# Substitutions at the interface of a CheW minibinder

An arginine on a loop of CheW offered a positive charge beside a site built largely of strands, with aliphatic side chains and backbone groups available for hydrogen bonding. The target was this chemotaxis protein from Bacillales, and the binder was a 93-residue minibinder.

Target sequence: MLAEVFKAVIFRVGDEEYGLHIDHVLSIERMQPVTTVPKMPEYVKGVIHLRGIVTPIIELRKALLQSDVEENDDTRIIAVKVDGQPIGLVVDEATDVIDIPLDSIQKLNYGHYDVSFLLGVAKLNDRLLVLIDINNLLRNITSIDEWKNAMS

Starting binder sequence: EYEVFFMIFPDGELSLYASPSGSLDFGELADALSRLLDRVEISEDLTEEEQIAILRDKLKDYFRVTAIYKNKDGNFFVNARMTKEQYEALKAQ

Structure prediction before any mutation:
Amino acid sequence: MLAEVFKAVIFRVGDEEYGLHIDHVLSIERMQPVTTVPKMPEYVKGVIHLRGIVTPIIELRKALLQSDVEENDDTRIIAVKVDGQPIGLVVDEATDVIDIPLDSIQKLNYGHYDVSFLLGVAKLNDRLLVLIDINNLLRNITSIDEWKNAMS
Amino acid sequence: EYEVFFMIFPDGELSLYASPSGSLDFGELADALSRLLDRVEISEDLTEEEQIAILRDKLKDYFRVTAIYKNKDGNFFVNARMTKEQYEALKAQ
Repeated sequence: MLAEVFKAVIFRVGDEEYGLHIDHVLSIERMQPVTTVPKMPEYVKGVIHLRGIVTPIIELRKALLQSDVEENDDTRIIAVKVDGQPIGLVVDEATDVIDIPLDSIQKLNYGHYDVSFLLGVAKLNDRLLVLIDINNLLRNITSIDEWKNAMS
Repeated sequence: EYEVFFMIFPDGELSLYASPSGSLDFGELADALSRLLDRVEISEDLTEEEQIAILRDKLKDYFRVTAIYKNKDGNFFVNARMTKEQYEALKAQ
């Protein structure tokens, strides 16, 4: 009866589309003014209040591509829950939510990357989607202990 | 057609995205959509499928709904398409 699918929110960073499972998503918001926090890594934009919760904000373009962030009307903050903590991810665009059949996901071994955070790649309707394990991605980019120390 | 993506939170608030973003007033769209959905009551006693069916039925007059999902936290995710005529009708209700 129930085909196994990966239900994903699709977002864009740079030229690539990414997906993360909807069960990790707390909200998707338009950009808001961000309060900077001193002595944070470059990819940390600062903090905002999202729905009553102080939420640290990561600029994914800086974290993943180490390039400048261009904000516009399409820019979104995807709030995700990681180890019980809300974290906001700035993305260039959030586009849709889709079912990705598990059998369409190809696990790729890029010889140039150790990409344990990558669940795989799926091609659907001429879209190439990079599927992410958000827990592993954030552990590779940020230390949860560093994050907690900065927020304390 | 406009492509419309939005979340509906358990408290009834919305998070909205539409493509192309420059062609629509997101404030007007969000306000109109909030008015539409504020008149909808979805019992927590219903199954997920029944809840989705109620949402789909309420939206069908103004959207061509292509998918609705519910996550573990009770948020609904809606993919839809909307013509200019549907947008104007939604604003007028």

All structures and outcomes here were predicted computationally, and none was checked by experiment.

The binder presented its sheet to CheW, laying F5, M7, Y69 and F77 over a surface that included target V9, I22, V25, I28 and V97. Binder D11 and E13 paired with the arginine, target R51. Each variant was made from the working design, the best so far, and compared with it.

## Y17->V, S21->Y and N79->L

The predicted consequence of Y17->V, S21->Y and N79->L was greatly weakened binding. Binder Y17 had hydrogen-bonded to target E93, binder S21 to target D74, and binder N79 to the backbone of target V97. Valine and leucine side chains cannot make such bonds, which may have mattered, but the variant could not be placed reliably.

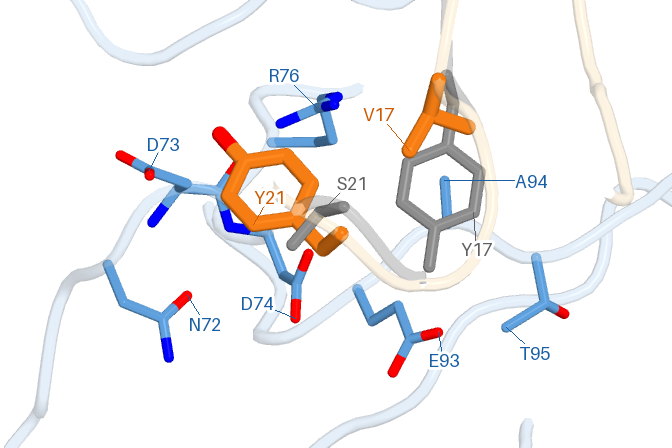
Y17->V and S21->Y near target D74, R76 and E93, with old side chains gray, new ones orange and target residues blue. Throughout, dashed lines are the polar contacts of just the one model drawn; the description keeps to bonds found in a majority of the models.

## F9->W, Y69->L and N75->F

Once it carried F9->W, Y69->L and N75->F, the binder was expected to hold CheW far more loosely, and no dependable pose emerged. Binder Y69 had lain against target K7, V97 and I98 and hydrogen-bonded to the D99 backbone. Leucine lacks both ring and hydroxyl, although the added bulk at the other positions could also have hurt.

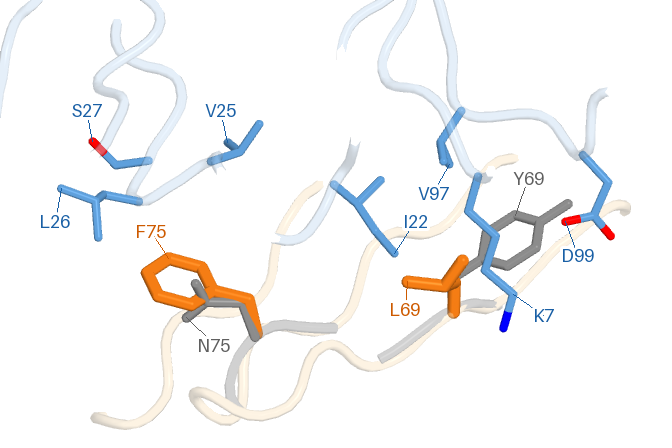
Y69->L and N75->F with target K7, V25, L26 and D99.

## F9->A, Y69->F and K70->Q

F9->A, Y69->F and K70->Q appeared to impair modelled binding severely. The binder shifted, bringing its F69 against target I28 and R76. Binder E13 lost its salt bridge to target R51, and binder S15 its bond to the target I28 backbone. The tyrosine hydroxyl may have helped to keep the sheet in position.

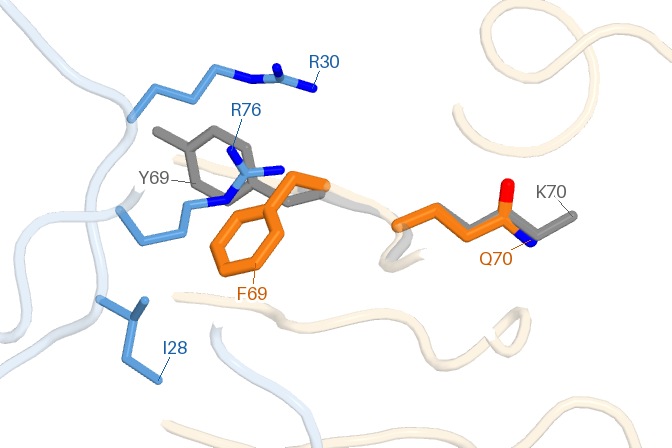
Y69->F and K70->Q with target I28, R30 and R76.

## F9->A, Y69->F and F77->Y

Once F9->A, Y69->F and F77->Y were introduced, the design became a much weaker predicted binder, with no trustworthy pose. Binder F77 had nestled among target V9, I22, V25 and V97. The variant thus added a hydroxyl at a hydrophobic patch while removing a hydrogen-bonded one at binder position 69, and either could have been costly.

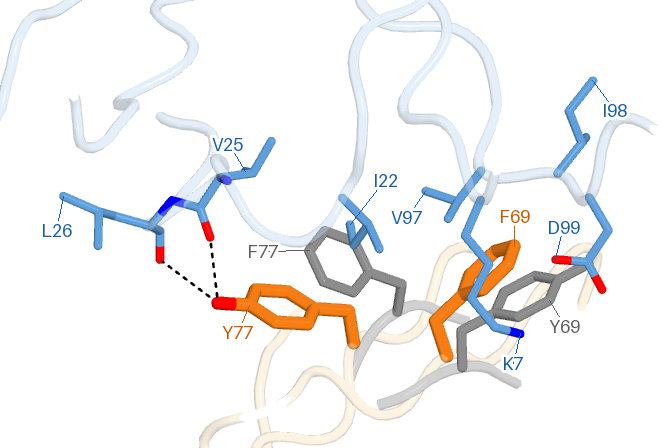
Y69->F and F77->Y beside target I22, V25, V97 and D99.

## F5->Y, F26->S and F77->I

The variant F5->Y, F26->S and F77->I gave a large loss of predicted affinity. Binder F5 had covered target I28 and T95 through V97, whereas binder F26 only grazed CheW. The new placement was uncertain, but altering the well-packed F5 and F77 seemed the likelier cause.

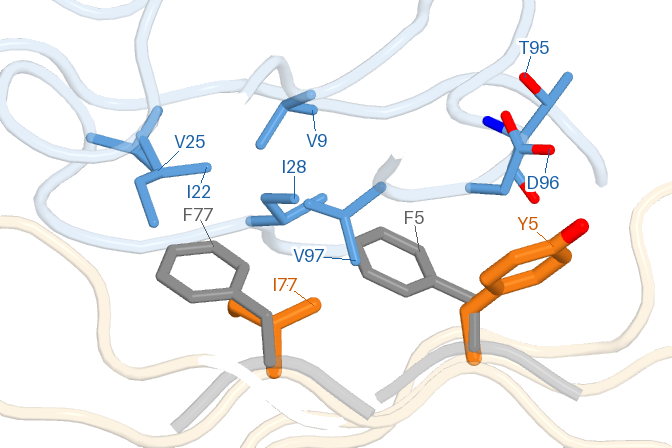
F5->Y and F77->I with target V9, I28, T95 and V97.

## F9->P, L16->M and F77->Y

F9->P, L16->M and F77->Y resulted in weaker computed binding. Binder Y77 still rested on target V9, I22 and V97, but exchanged packing against V25 for a hydrogen bond to its backbone. Binder P9 gave up the contacts with target S27 and R51. Burying a hydroxyl, or putting proline in a strand, may have outweighed the new bond.

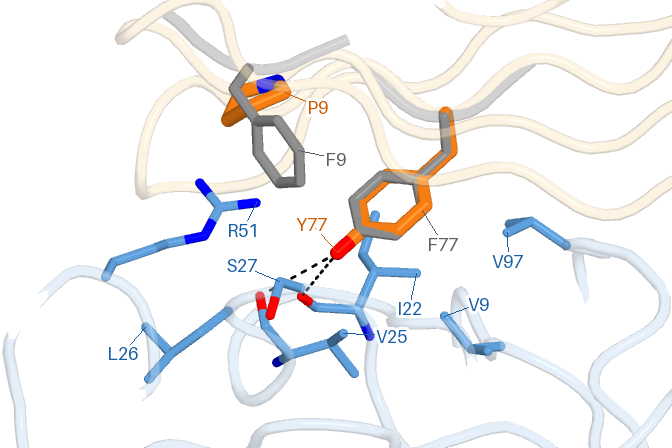
F77->Y and F9->P near target V25, S27, R51 and V97.

## D11->R, Y17->Q and N75->K

With D11->R, Y17->Q and N75->K in place, the binder was predicted to bind about as before. Its position 11 lost the salt bridge to target R51, and its position 17 left target R76 and E93 for I28. Binder K75 settled against target L26. Either the old contacts were dispensable or the new ones compensated.

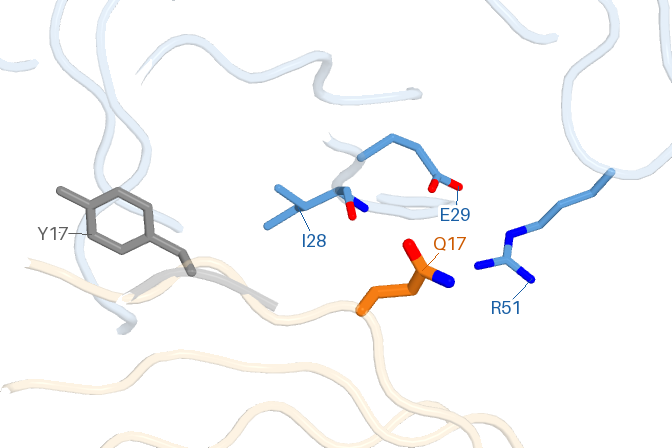
Y17->Q with target I28, E29 and R51.

## V4->I, F9->G and A67->G

V4->I, F9->G and A67->G appeared to leave predicted binding essentially unchanged. Binder positions 4 and 67 had no lasting contact with CheW before or after. Glycine removed the packing of binder F9 against target S27 and R51, suggesting that this ring contributed little.

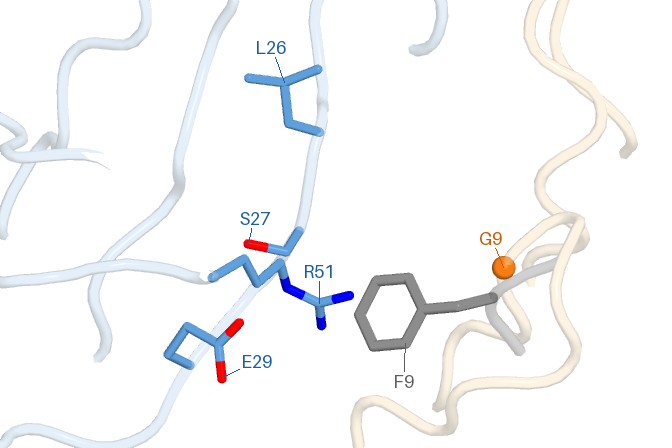
F9->G beside target L26, S27, E29 and R51.

## K72->N, F77->W and N79->M

Once K72->N, F77->W and N79->M went in, the modelled binder became far weaker and could not be positioned with confidence. Tryptophan may have been too large for the patch around target V25 and V97. Methionine also lacks the amide with which binder N79 could bond to the target backbone.

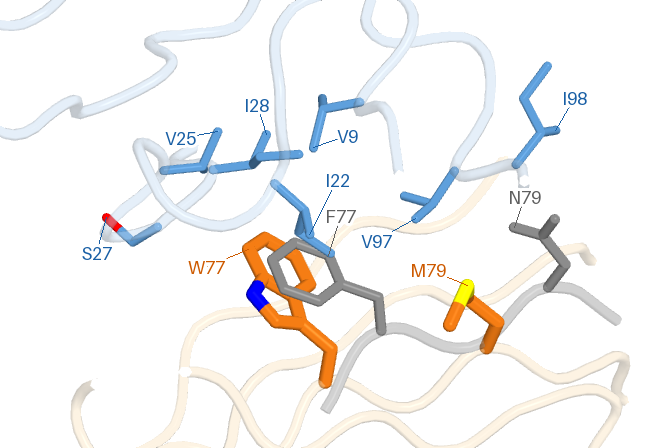
F77->W and N79->M near target V9, I22, V25 and V97.

## F9->D, D11->N and F26->Q

The variant F9->D, D11->N and F26->Q came out about level in predicted affinity. Binder D9 gained a salt bridge to target R51 as position 11 lost one, and binder Q26 leaned on target R30. In effect the charge had moved, plausibly an even trade.

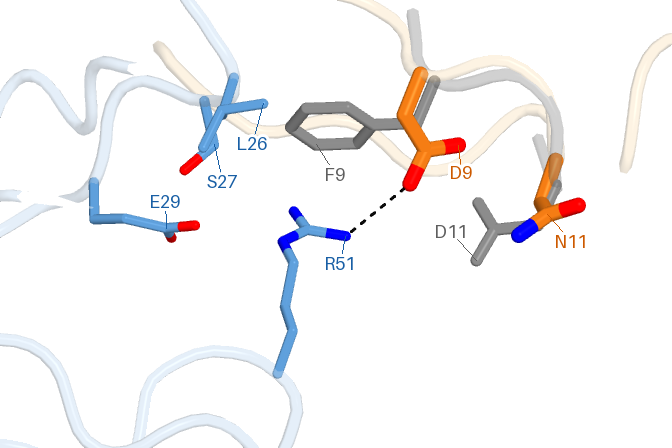
F9->D and D11->N with target S27, E29 and R51.

## F5->P, F9->P and N71->K

F5->P, F9->P and N71->K led to sharply weakened computed binding, without a credible pose. Binder N71 had hydrogen-bonded to the backbone of target I22 and V25, a geometry lysine was unlikely to reproduce. Prolines, which lack a backbone NH, may also have disrupted the binder's first strand.

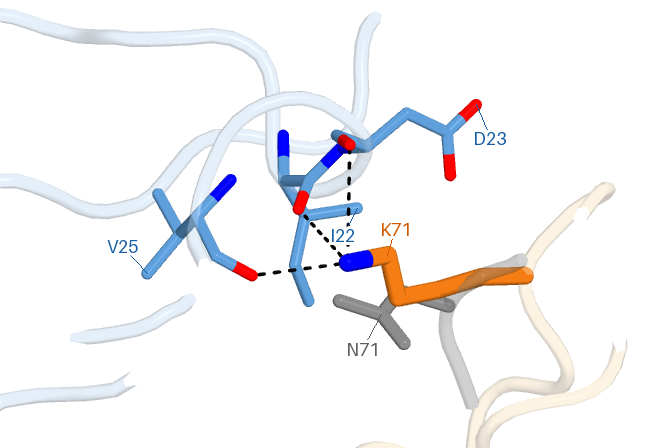
N71->K beside target I22, D23 and V25.

## L16->A, Y69->M and F77->D

Given L16->A, Y69->M and F77->D, the binder was expected to bind much more loosely. Its placement was unresolved, but the rings flanking target V97 at binder positions 69 and 77 were gone, and burying aspartate among aliphatic residues would probably be expensive. The starting sequence remained the working design.

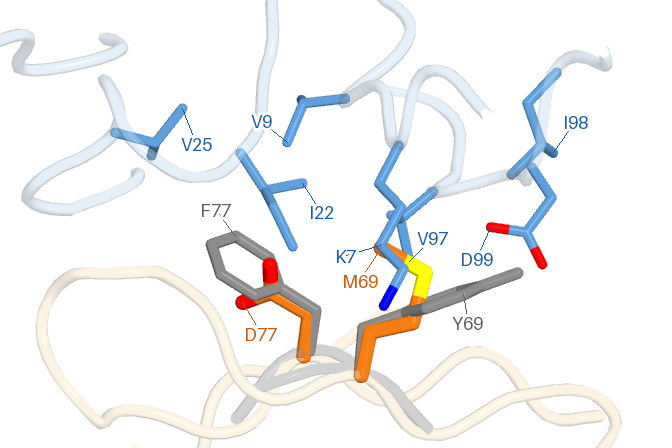
Y69->M and F77->D with target K7, V9, V25 and V97.

## Y17->A, A18->G and K72->S

Y17->A, A18->G and K72->S appeared to improve predicted binding, and this variant became the working design. Binder A17 gave up the tyrosine's contact with target E93, touched target I28 and bonded through its backbone to target R76, which binder G18 brushed. Binder S72 kept the backbone bond to target D23 and added a side-chain bond.

Elsewhere, binder S19 gained a hydrogen bond to target D74, and binder D73 a salt bridge to target K81. Smaller loop residues may have allowed a closer approach, though no substitution was tested alone.

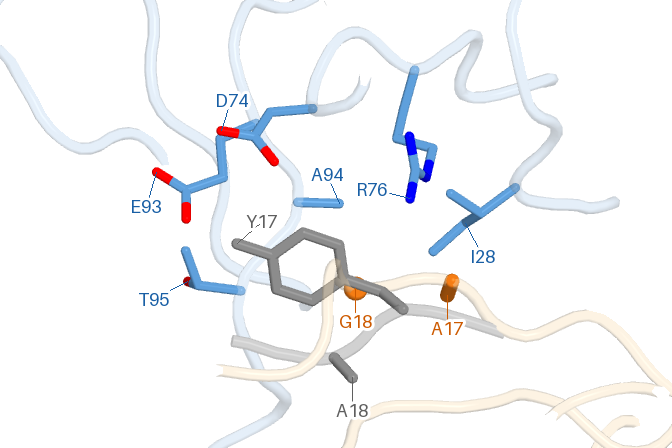
Y17->A and A18->G near target I28, D74, R76 and E93.

## F9->D, S23->G and S72->K

Once F9->D, S23->G and S72->K were introduced, the design became a tighter predicted binder, and all were carried forward. Binder D9 replaced ring packing with a salt bridge to target R51, while binder G23 made no persistent contact. The restored binder K72 traded serine's side-chain bond for packing against target D23, and binder N71 also regained packing there.

Unlike the earlier F9->D variant, this one retained binder D11. Extra negative charge near the arginine may therefore have helped, but the accompanying substitutions could share the credit.

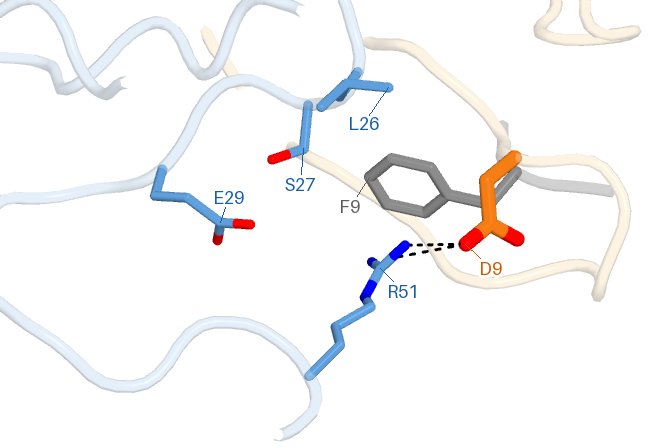
F9->D beside target L26, S27, E29 and R51.

## S19->Q, N71->S and F77->V

The variant S19->Q, N71->S and F77->V suffered a large loss of predicted affinity. Binder V77 reached only target V97, binder S71 lost the backbone bonds to target I22 and V25, and binder Y69 slipped off target I98. Binder Q19 moved from target D74 to D73 and R76, while binder N75 gained bonds to the backbone of target V25 and L26. These new contacts apparently could not replace what was lost.

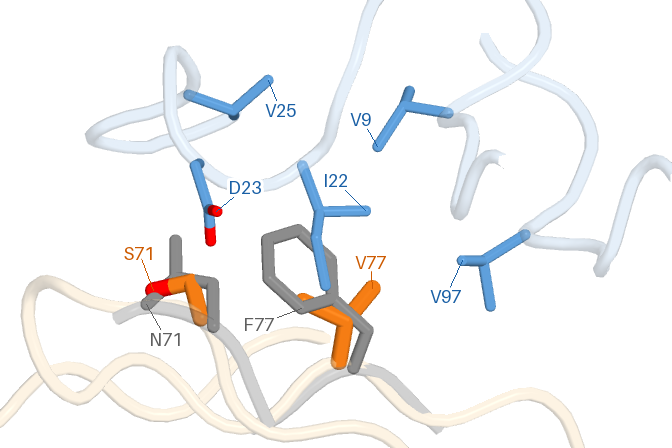
F77->V and N71->S with target I22, D23, V25 and V97.

## K70->W, K72->I and D73->G

The computed consequence of K70->W, K72->I and D73->G was roughly preserved binding, so the working design stood. Binder W70 only skimmed target I22, as lysine had, and binder I72 kept both the backbone bond and the packing at target D23. Binder G73 lost the salt bridge to target K81, which seemed expendable.

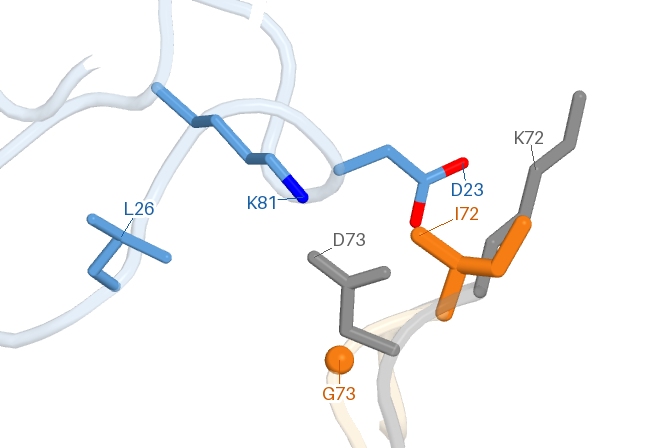
K72->I and D73->G near target D23, L26 and K81.

## The final design and what CheW favored

The best design came from the F9->D, S23->G and S72->K variant. It differed from the start by F9->D, Y17->A, A18->G and S23->G, and was predicted to bind far better, with a confidently modelled interface.

Final binder sequence: EYEVFFMIDPDGELSLAGSPSGGLDFGELADALSRLLDRVEISEDLTEEEQIAILRDKLKDYFRVTAIYKNKDGNFFVNARMTKEQYEALKAQ

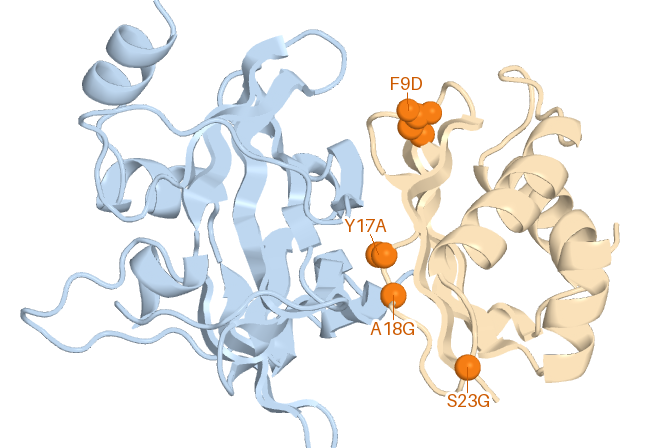
The whole final complex, with CheW pale blue, the binder pale orange and side chains that differ from the start as orange spheres.

The predictions favored an aromatic core on the binder: phenylalanine at 5 against target I28 and V97, phenylalanine at 77 among target V9, I22, V25 and V97, and tyrosine at 69 reaching the target D99 backbone. Binder asparagines at 71 and 79 supplied further bonds to the target backbone. Every variant that altered one of these positions fared worse, although each carried other substitutions too.

Around that core, the predictions favored an acidic binder residue at 9 with D11 retained, facing target R51, and small binder residues at 17 and 18 near target R76. Binder position 72, which bonded through its backbone, accepted lysine, serine or isoleucine. The changes to avoid in the binder were proline in the first strand, loss of the Y69 hydroxyl or the amides at 71 and 79, and a smaller, larger or more polar side chain at 77.